The target is the toxin ParE2.

Target sequence: MNKHYILRFHPDVEGDILKIYSWYEEKLVGLGNDFLQIFYSSTKLIMENPLQYSKIYKNYHRYLFRKFPYALYYIIEDNLIIVMGVFHHARDPRMIKSKLGNRTD

Starting binder sequence: MSKKIRVVVEDDVSEEEQEEKLEEVEKALKEGEEVIVIVFRLRDGSVTFFVLTPKGRVFRFRFKNGELYEVVELKPVKR

Predicted starting complex, target first:
């Protein structure tokens, strides 16, 4: 029986998504829309089986987007999946850990 | 089936202001489930909806204290 999860976003994630959307739209009209579609479908996949994506640091799981060099970082608390950040996965891991740490309090 | 990542802060759904600016979104929502809605809660307590319509347009709606206070279409930002 699948556990019923609710997905929520940390308040700073809107900024993450808007920044990525705007960057891709500046490169080629429509790429930002493609990112939003993949972001949406990726969250559905995470909700179906959030435990299948490995923890990479403390209690943070990491989901690598298809097509785009970004990763979605989330934690699980009971039936809540809380997206903590969406960052370019080639960034310095120390910078990613710092950003996530600032969002965890 | 519940629609995930579209978890909405229930008390903030606006129904009347800027109705003509919302017409495409409302029409798409009523005609089907082909609209992608992503909901963010911001630090100041406001709620943001990113809405991608079947025509490929993206809107951002912001609500605060249950009132819609921003309706914009997201287009490439001029640098």
């Amino acid at each position: 029986m699948n556990k019923h999860y609710i997905l929520r976003f940390h308040p700073d994630v809107e900024g993450d998504i808007l920044k990525i959307y705007s960057w891709y739209e500046e490169k080629l009209v429509g790429l930002g829309n493609d990112f939003l579609q993949i972001f949406y479908s990726s969250t559905k996949l995470i909700m179906e089986n959030p435990l299948q994506y490995s923890k990479i640091y403390k209690n943070y799981h990491r989901y690598l987007f298809r097509k785009f060099p970004y990763a979605l970082y989330y934690i699980i608390e009971d039936n809540l999946i809380i997206v903590m950040g969406v960052f370019h996965h080639a960034r310095d891991p120390r910078m990613i850990k710092s950003k996530l740490g600032n969002r965890t309090d | 089936m519940s629609k995930k990542i579209r978890v909405v802060v229930e008390d903030d759904v606006s129904e009347e202001e800027q109705e003509e600016k919302l017409e495409e979104v409302e029409k798409a929502l009523k005609e089907g489930e082909e609209v992608i809605v992503i909901v963010f809660r911001l630090r100041d307590g406001s709620v943001t909806f990113f809405v991608l319509t079947p025509k490929g347009r993206v809107f951002r709606f912001r609500f605060k204290n249950g009132e819609l206070y921003e309706v914009v279409e997201l287009k490439p930002v001029k640098r």

None of these binders has been made or tested, so every structure and effect on binding is a prediction.

## Variant 1

V7F+G56T is predicted to bind worse than the starting design, our baseline, and has no reliable pose. Binder V7, in strand 1, has no lasting target contact, while G56, in strand 4, hydrogen-bonds to target N33 through its backbone. Threonine may not tolerate a backbone shape that glycine allows, though the bulky phenylalanine could also be responsible.

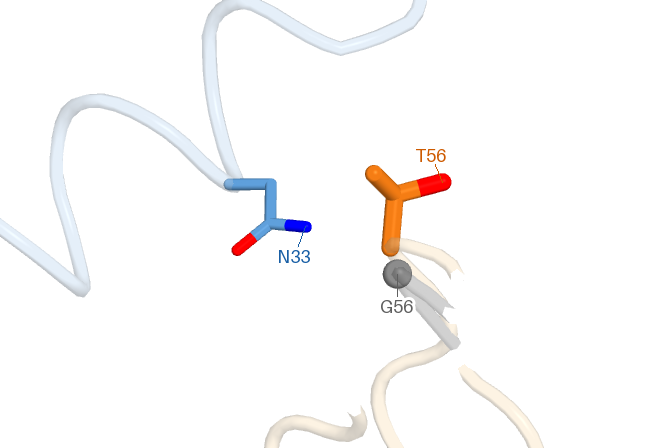
G56T near target N33, with the old side chain in gray, the new one in orange and the target in blue. In every panel, a dashed line is a polar contact in that particular model; a bond that most other predictions lack is treated as absent in the text.

## Variant 2

With R6E+L52M, predicted binding is essentially unchanged, so the baseline stays. Binder position 6 makes no stable contact with either charge. In strand 3, L52 rests against target Q37, and the flexible methionine also reaches target N33 and L36. However, the binder shifts and its L74 loses a backbone hydrogen bond to target Y21, perhaps cancelling the gain.

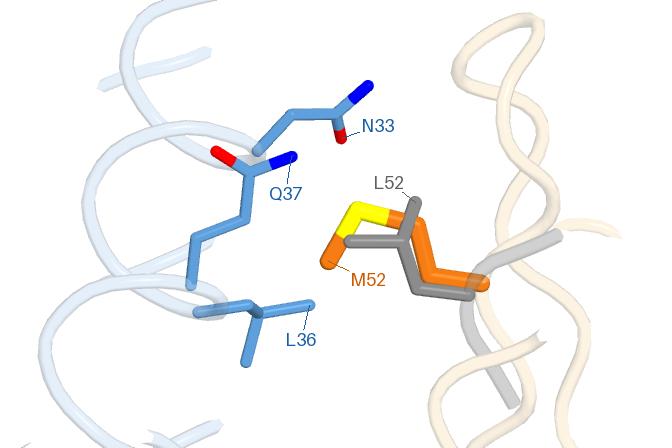
L52M with target N33, L36 and Q37.

## Variant 3

The modelled interface deteriorates sharply with T48H+F50K+G56E, leaving no dependable pose. In the baseline's strand 3, T48 and F50 both touch target E14, and F50 also covers target L18. Lysine might seem a good partner for the glutamate, but it would put a charge beside the nonpolar leucine. The larger histidine and the loss of glycine are suspects too.

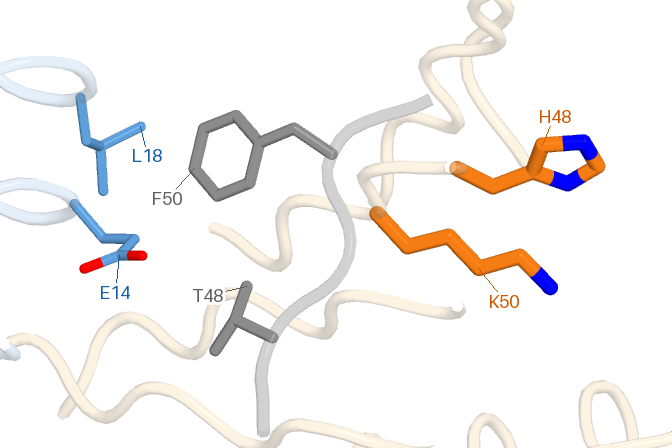
F50K and T48H with target E14 and L18.

## Variant 4

R43A+G56P is predicted to bind worse, and its placement is uncertain. Binder R43 reaches from a loop to lie against target P11 and form a salt bridge with target D12. Alanine is too short for that reach and carries no charge. Proline, meanwhile, stiffens the backbone that meets target N33, so either mutation could do the damage.

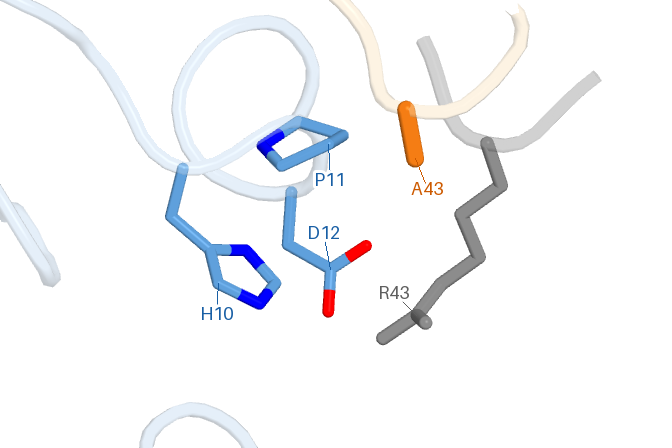
R43A with target H10, P11 and D12.

## Variant 5

For K4I+R79Y, the modelled interface deteriorates and no pose can be trusted. Both positions lie near the binder's ends, where K4 only grazes target Y40 and R79 grazes target E26. The variant removes positive charge, but such faint contacts do not explain the result.

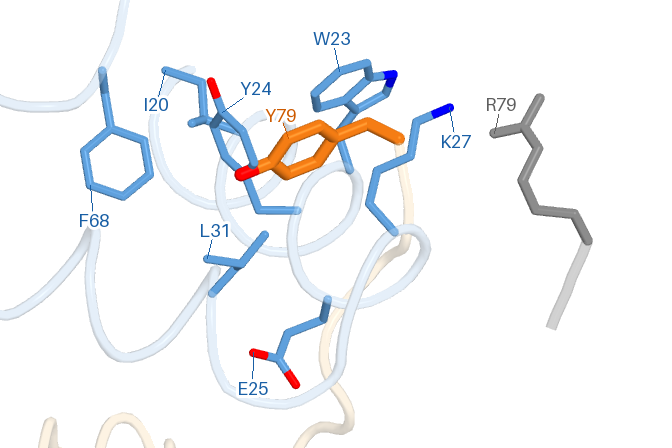
R79Y laid onto the earlier design's pose, near target W23, Y24, E25 and K27.

## Variant 6

I5V+P76G leaves predicted binding about where it was and is not kept. Binder position 5, in strand 1, has no persistent contact before or after. The loop residue P76 sits against target E25 and V29, whereas glycine only brushes target E25 and E26 in a shifted pose. The proline's packing therefore seems dispensable.

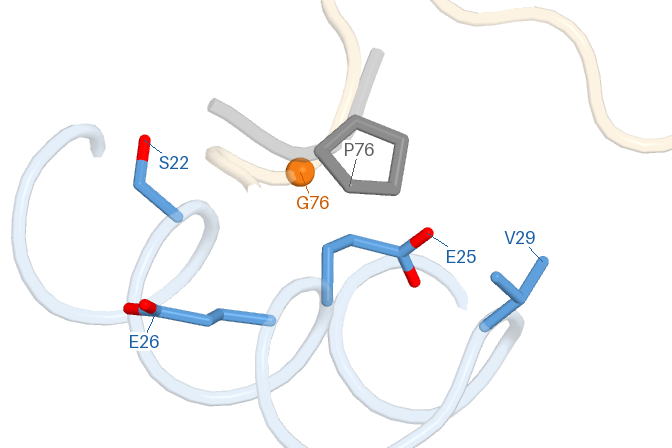
P76G with target S22, E25, E26 and V29.

## Variant 7

E10D+E26M+F50I is predicted to bind much better and becomes the baseline. Neither binder position 10, in a loop, nor 26, in the helix, holds a target contact before or after. At position 50, isoleucine keeps the contact with target L18 but gives up phenylalanine's contact with target E14. A smaller hydrophobic side chain may suit the leucine while leaving the glutamate room.

Binder R41 also no longer lies close to target R8, which should ease repulsion between their positive charges. The gain cannot be assigned to any single mutation.

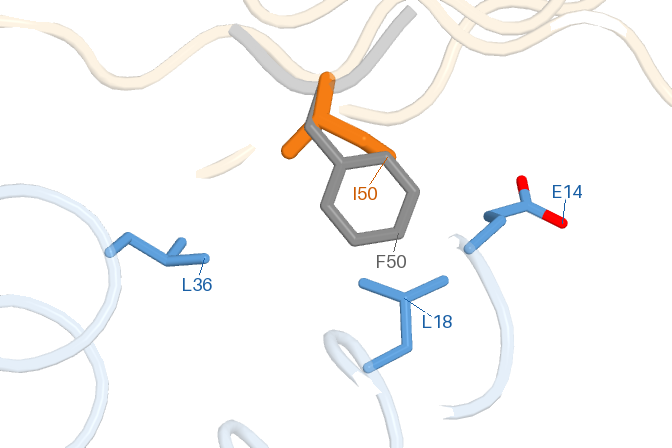
F50I with target E14, L18 and L36.

## Variant 8

The modelled interface improves again with V9T+K75R, and both mutations are carried forward. In strand 1, threonine just brushes target L7 and F9, where valine had no lasting contact. Binder loop position 75 remains unengaged.

The larger changes are nearby. Binder R6 and V8 now lie against target Y40, and the backbone of binder V7 hydrogen-bonds to target K44. Recruiting strand 1 plausibly outweighs the loss of binder G56's hydrogen bond to target N33.

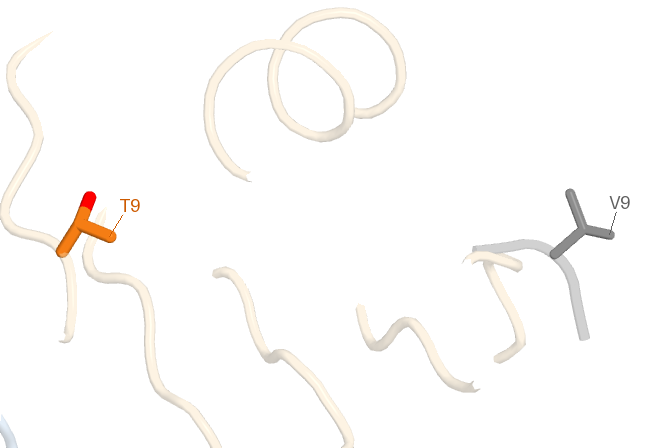
V9T, with the old binder laid onto the new pose and no target residue close enough to draw.

## Variant 9

D10E+D12E+I36P is predicted to bind far worse. In the baseline, binder D10 touches target R8 and F9 and hydrogen-bonds to the F9 backbone, while binder D12 forms a salt bridge with target R8. The glutamates keep the charge but lose these contacts, suggesting that length matters in this loop.

Proline at binder position 36 still touches target Y40, but lacks a backbone NH and may distort strand 2. The pose moves, strand 1 loses its hold on target Y40 and K44, and binder R41 again approaches target R8.

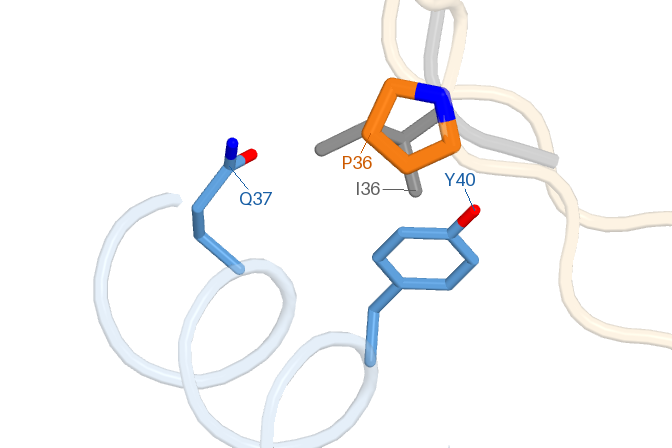
I36P with target Q37 and Y40.

## Variant 10

With V8R+V39S+L52F, the modelled interface deteriorates badly and no convincing pose emerges. The baseline sets binder V8 against target Y40 and binder L52 against target L36 and Q37, while V39, in strand 2, skims target F9. Arginine and phenylalanine may be too large for these spots, and serine may weaken the sheet.

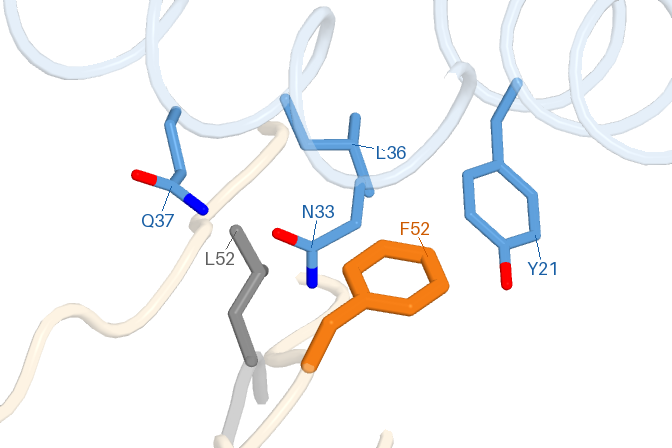
L52F laid onto the earlier design's pose, with target Y21, N33, L36 and Q37.

## Variant 11

D10F+R43N+G56H is also predicted to bind far worse, without a reliable pose. Phenylalanine cannot make the side-chain hydrogen bonds available to binder D10 beside target F9, and neutral asparagine cannot replace binder R43's salt bridge to target D12. G56 has only a faint contact with target N33 in this baseline, so any harm from histidine may come from bulk or backbone strain.

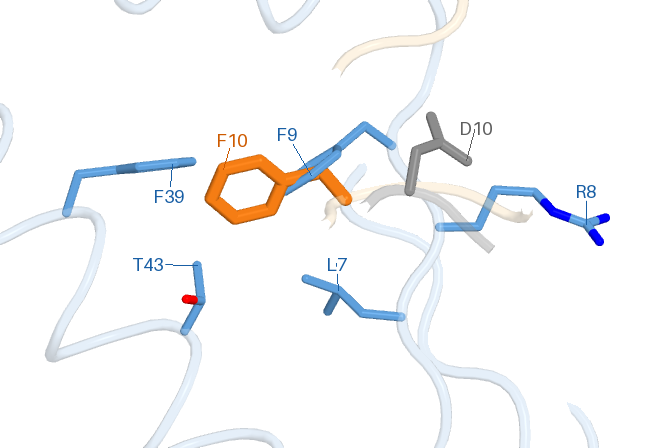
D10F laid onto the earlier design's pose, with target L7, R8, F9, F39 and T43.

## Variant 12

The modelled interface deteriorates with D10W+D11A+L42I. Tryptophan still touches target R8 and F9 but loses the hydrogen bond to the F9 backbone. In the baseline, binder D11 lies against target I6, pairs backbone to backbone with target L7 and forms a salt bridge with target R8. Alanine offers only packing against that arginine.

Binder position 42, in strand 2, meets target E14 either way. The loop's lost polar contacts are thus the likelier cause, although hydrogen bonds to target K44 and Y21 disappear as well.

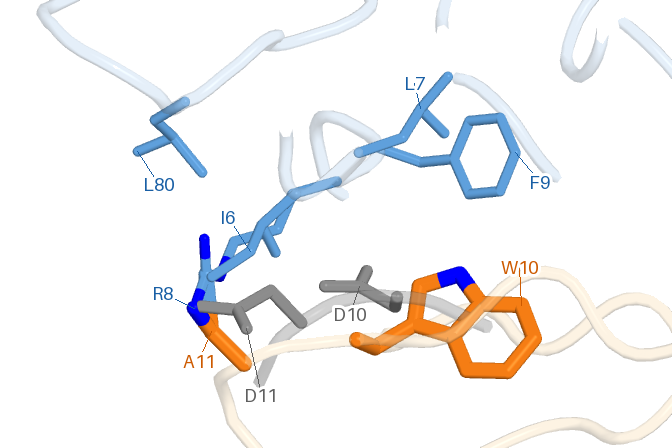
D10W and D11A with target I6, L7, R8, F9 and L80.

## Variant 13

V8H+D11I+L74I is predicted to bind much worse. Histidine loses valine's contact with target Y40, and isoleucine at binder position 11 keeps none of aspartate's contacts with target I6, L7 and R8. At binder loop position 74, isoleucine still touches target Y21 but drops both the backbone hydrogen bond to it and the contact with target L18. The binder shifts, apparently because strand 1 and the following loop have let go.

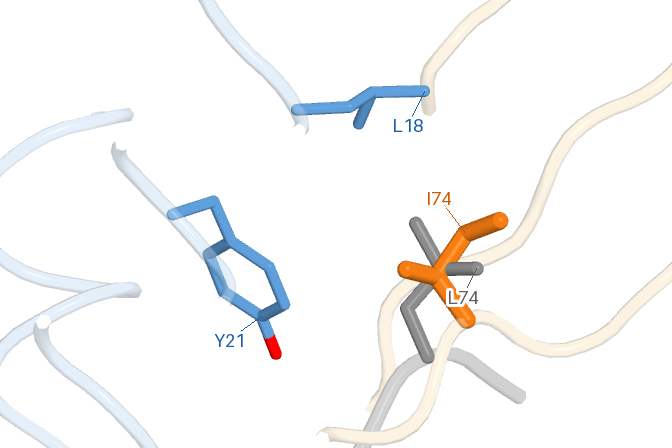
L74I with target L18 and Y21.

## Variant 14

With D12Q+I38F+T48S, the modelled interface improves, giving a new baseline. In strand 2, I38 touches target F9 and F39, whereas phenylalanine lies against target L36, F39 and Y40. A broad ring plausibly fills this hydrophobic, aromatic patch better. Serine at binder position 48 preserves threonine's hydrogen bond to target E14 with less bulk.

Binder Q12 stays against target R8 without aspartate's salt bridge, and binder D10 loses its hydrogen bond to target F9. Neither interaction seems essential here, though the mutations' separate effects are unknown.

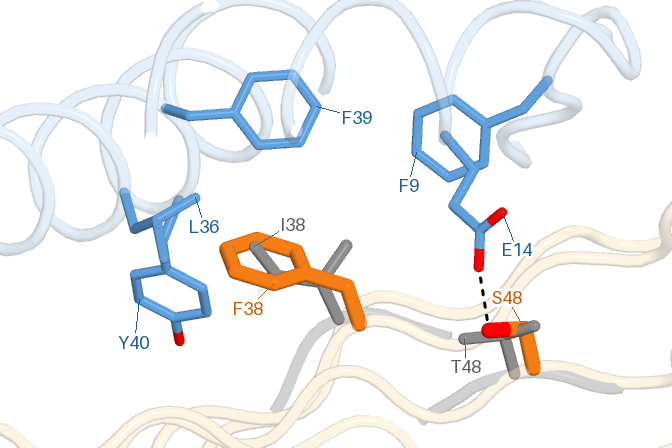
I38F and T48S with target F9, E14, L36, F39 and Y40.

## Variant 15

R43Y+R75G+P76S is predicted to bind far worse. Tyrosine touches target H10, P11 and I82 and pairs with the backbone of target F9, but arginine's salt bridge to target D12 is gone. Binder position 75 remains unengaged, and serine loses proline's contacts with target E25 and E26.

The pose changes, bringing binder F38 against target I17, L18 and Y21, while strand 1 loses contacts with target F9, Y40 and K44. The new contacts appear to be a poor trade for the old arrangement.

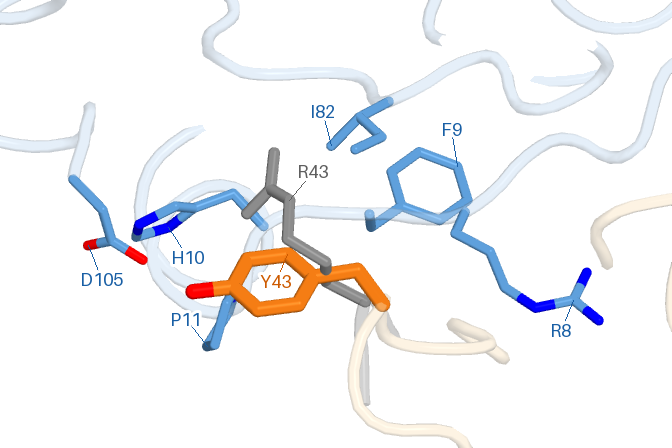
R43Y, with the old binder laid onto the new pose, near target R8, F9, H10, P11 and I82.

## Variant 16

V35L+I36L+Y69K is predicted to bind better and becomes the baseline. Binder positions 35, in strand 2, and 69, in strand 5, have no lasting target contact, and leucine at 36 meets target Q37 and Y40 just as isoleucine does.

Any benefit therefore seems indirect. Binder R6 gains a hydrogen bond to target Q37, and binder D10 regains its bond to the target F9 backbone. In exchange, the binder loses V7's hydrogen bond to target K44, R62's salt bridge to target E14 and L74's contact with target L18.

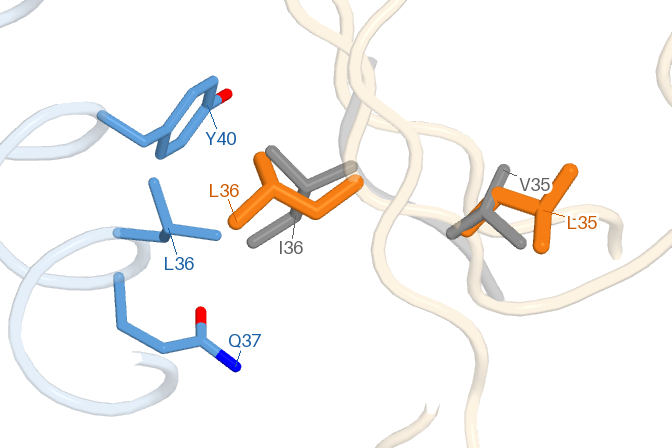
I36L and V35L with target L36, Q37 and Y40.

## The overall design

Variant 16 is the best overall, combining the mutations of variants 7, 8, 14 and 16. It has a confidently modelled interface and is predicted to bind far better than the starting design.

Final binder sequence: MSKKIRVVTDDQVSEEEQEEKLEEVMKALKEGEELLVFVFRLRDGSVSFIVLTPKGRVFRFRFKNGELKEVVELRPVKR

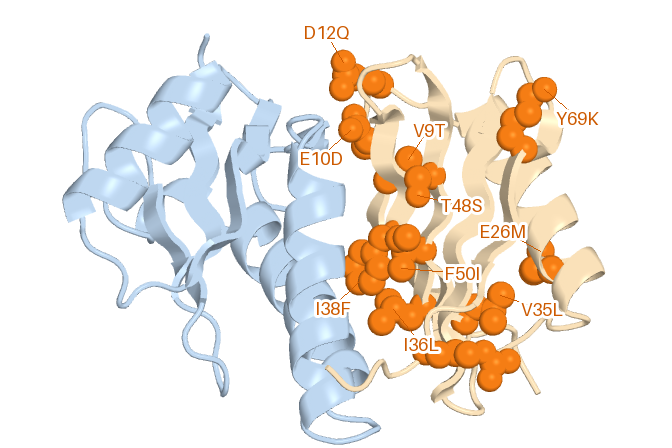
The final complex, with the target in pale blue, the binder in pale orange and side chains that differ from the start as orange spheres.

## What ParE2 wants from a binder

The predictions favor a sheet that lays hydrophobic side chains against the target's helices. Binder V8, L36 and F38 gather around target Y40, with the phenylalanine also reaching target L36 and F39. Binder F40 covers target F9, I50 meets target L18, and V58 and L74 meet target Y21. Leucine or methionine appears to suit binder position 52, beside target Q37.

Around this core, the models favor well-placed polar groups. Short aspartates at binder positions 10 and 11 engage target L7, R8 and F9 through hydrogen bonds and a salt bridge. Binder R43 pairs with target D12, while binder S48 and R60 supply a hydroxyl and a positive charge for target E14.

Because mutations always come in groups, the cautions are inferences. The predictions favor keeping binder G56, R43 and D11, and avoiding large polar residues at position 8, proline at 36, lysine at 50 and positive charge near target R8. They also disfavor gaining local contacts at the cost of pulling strand 1 and its loop off the target.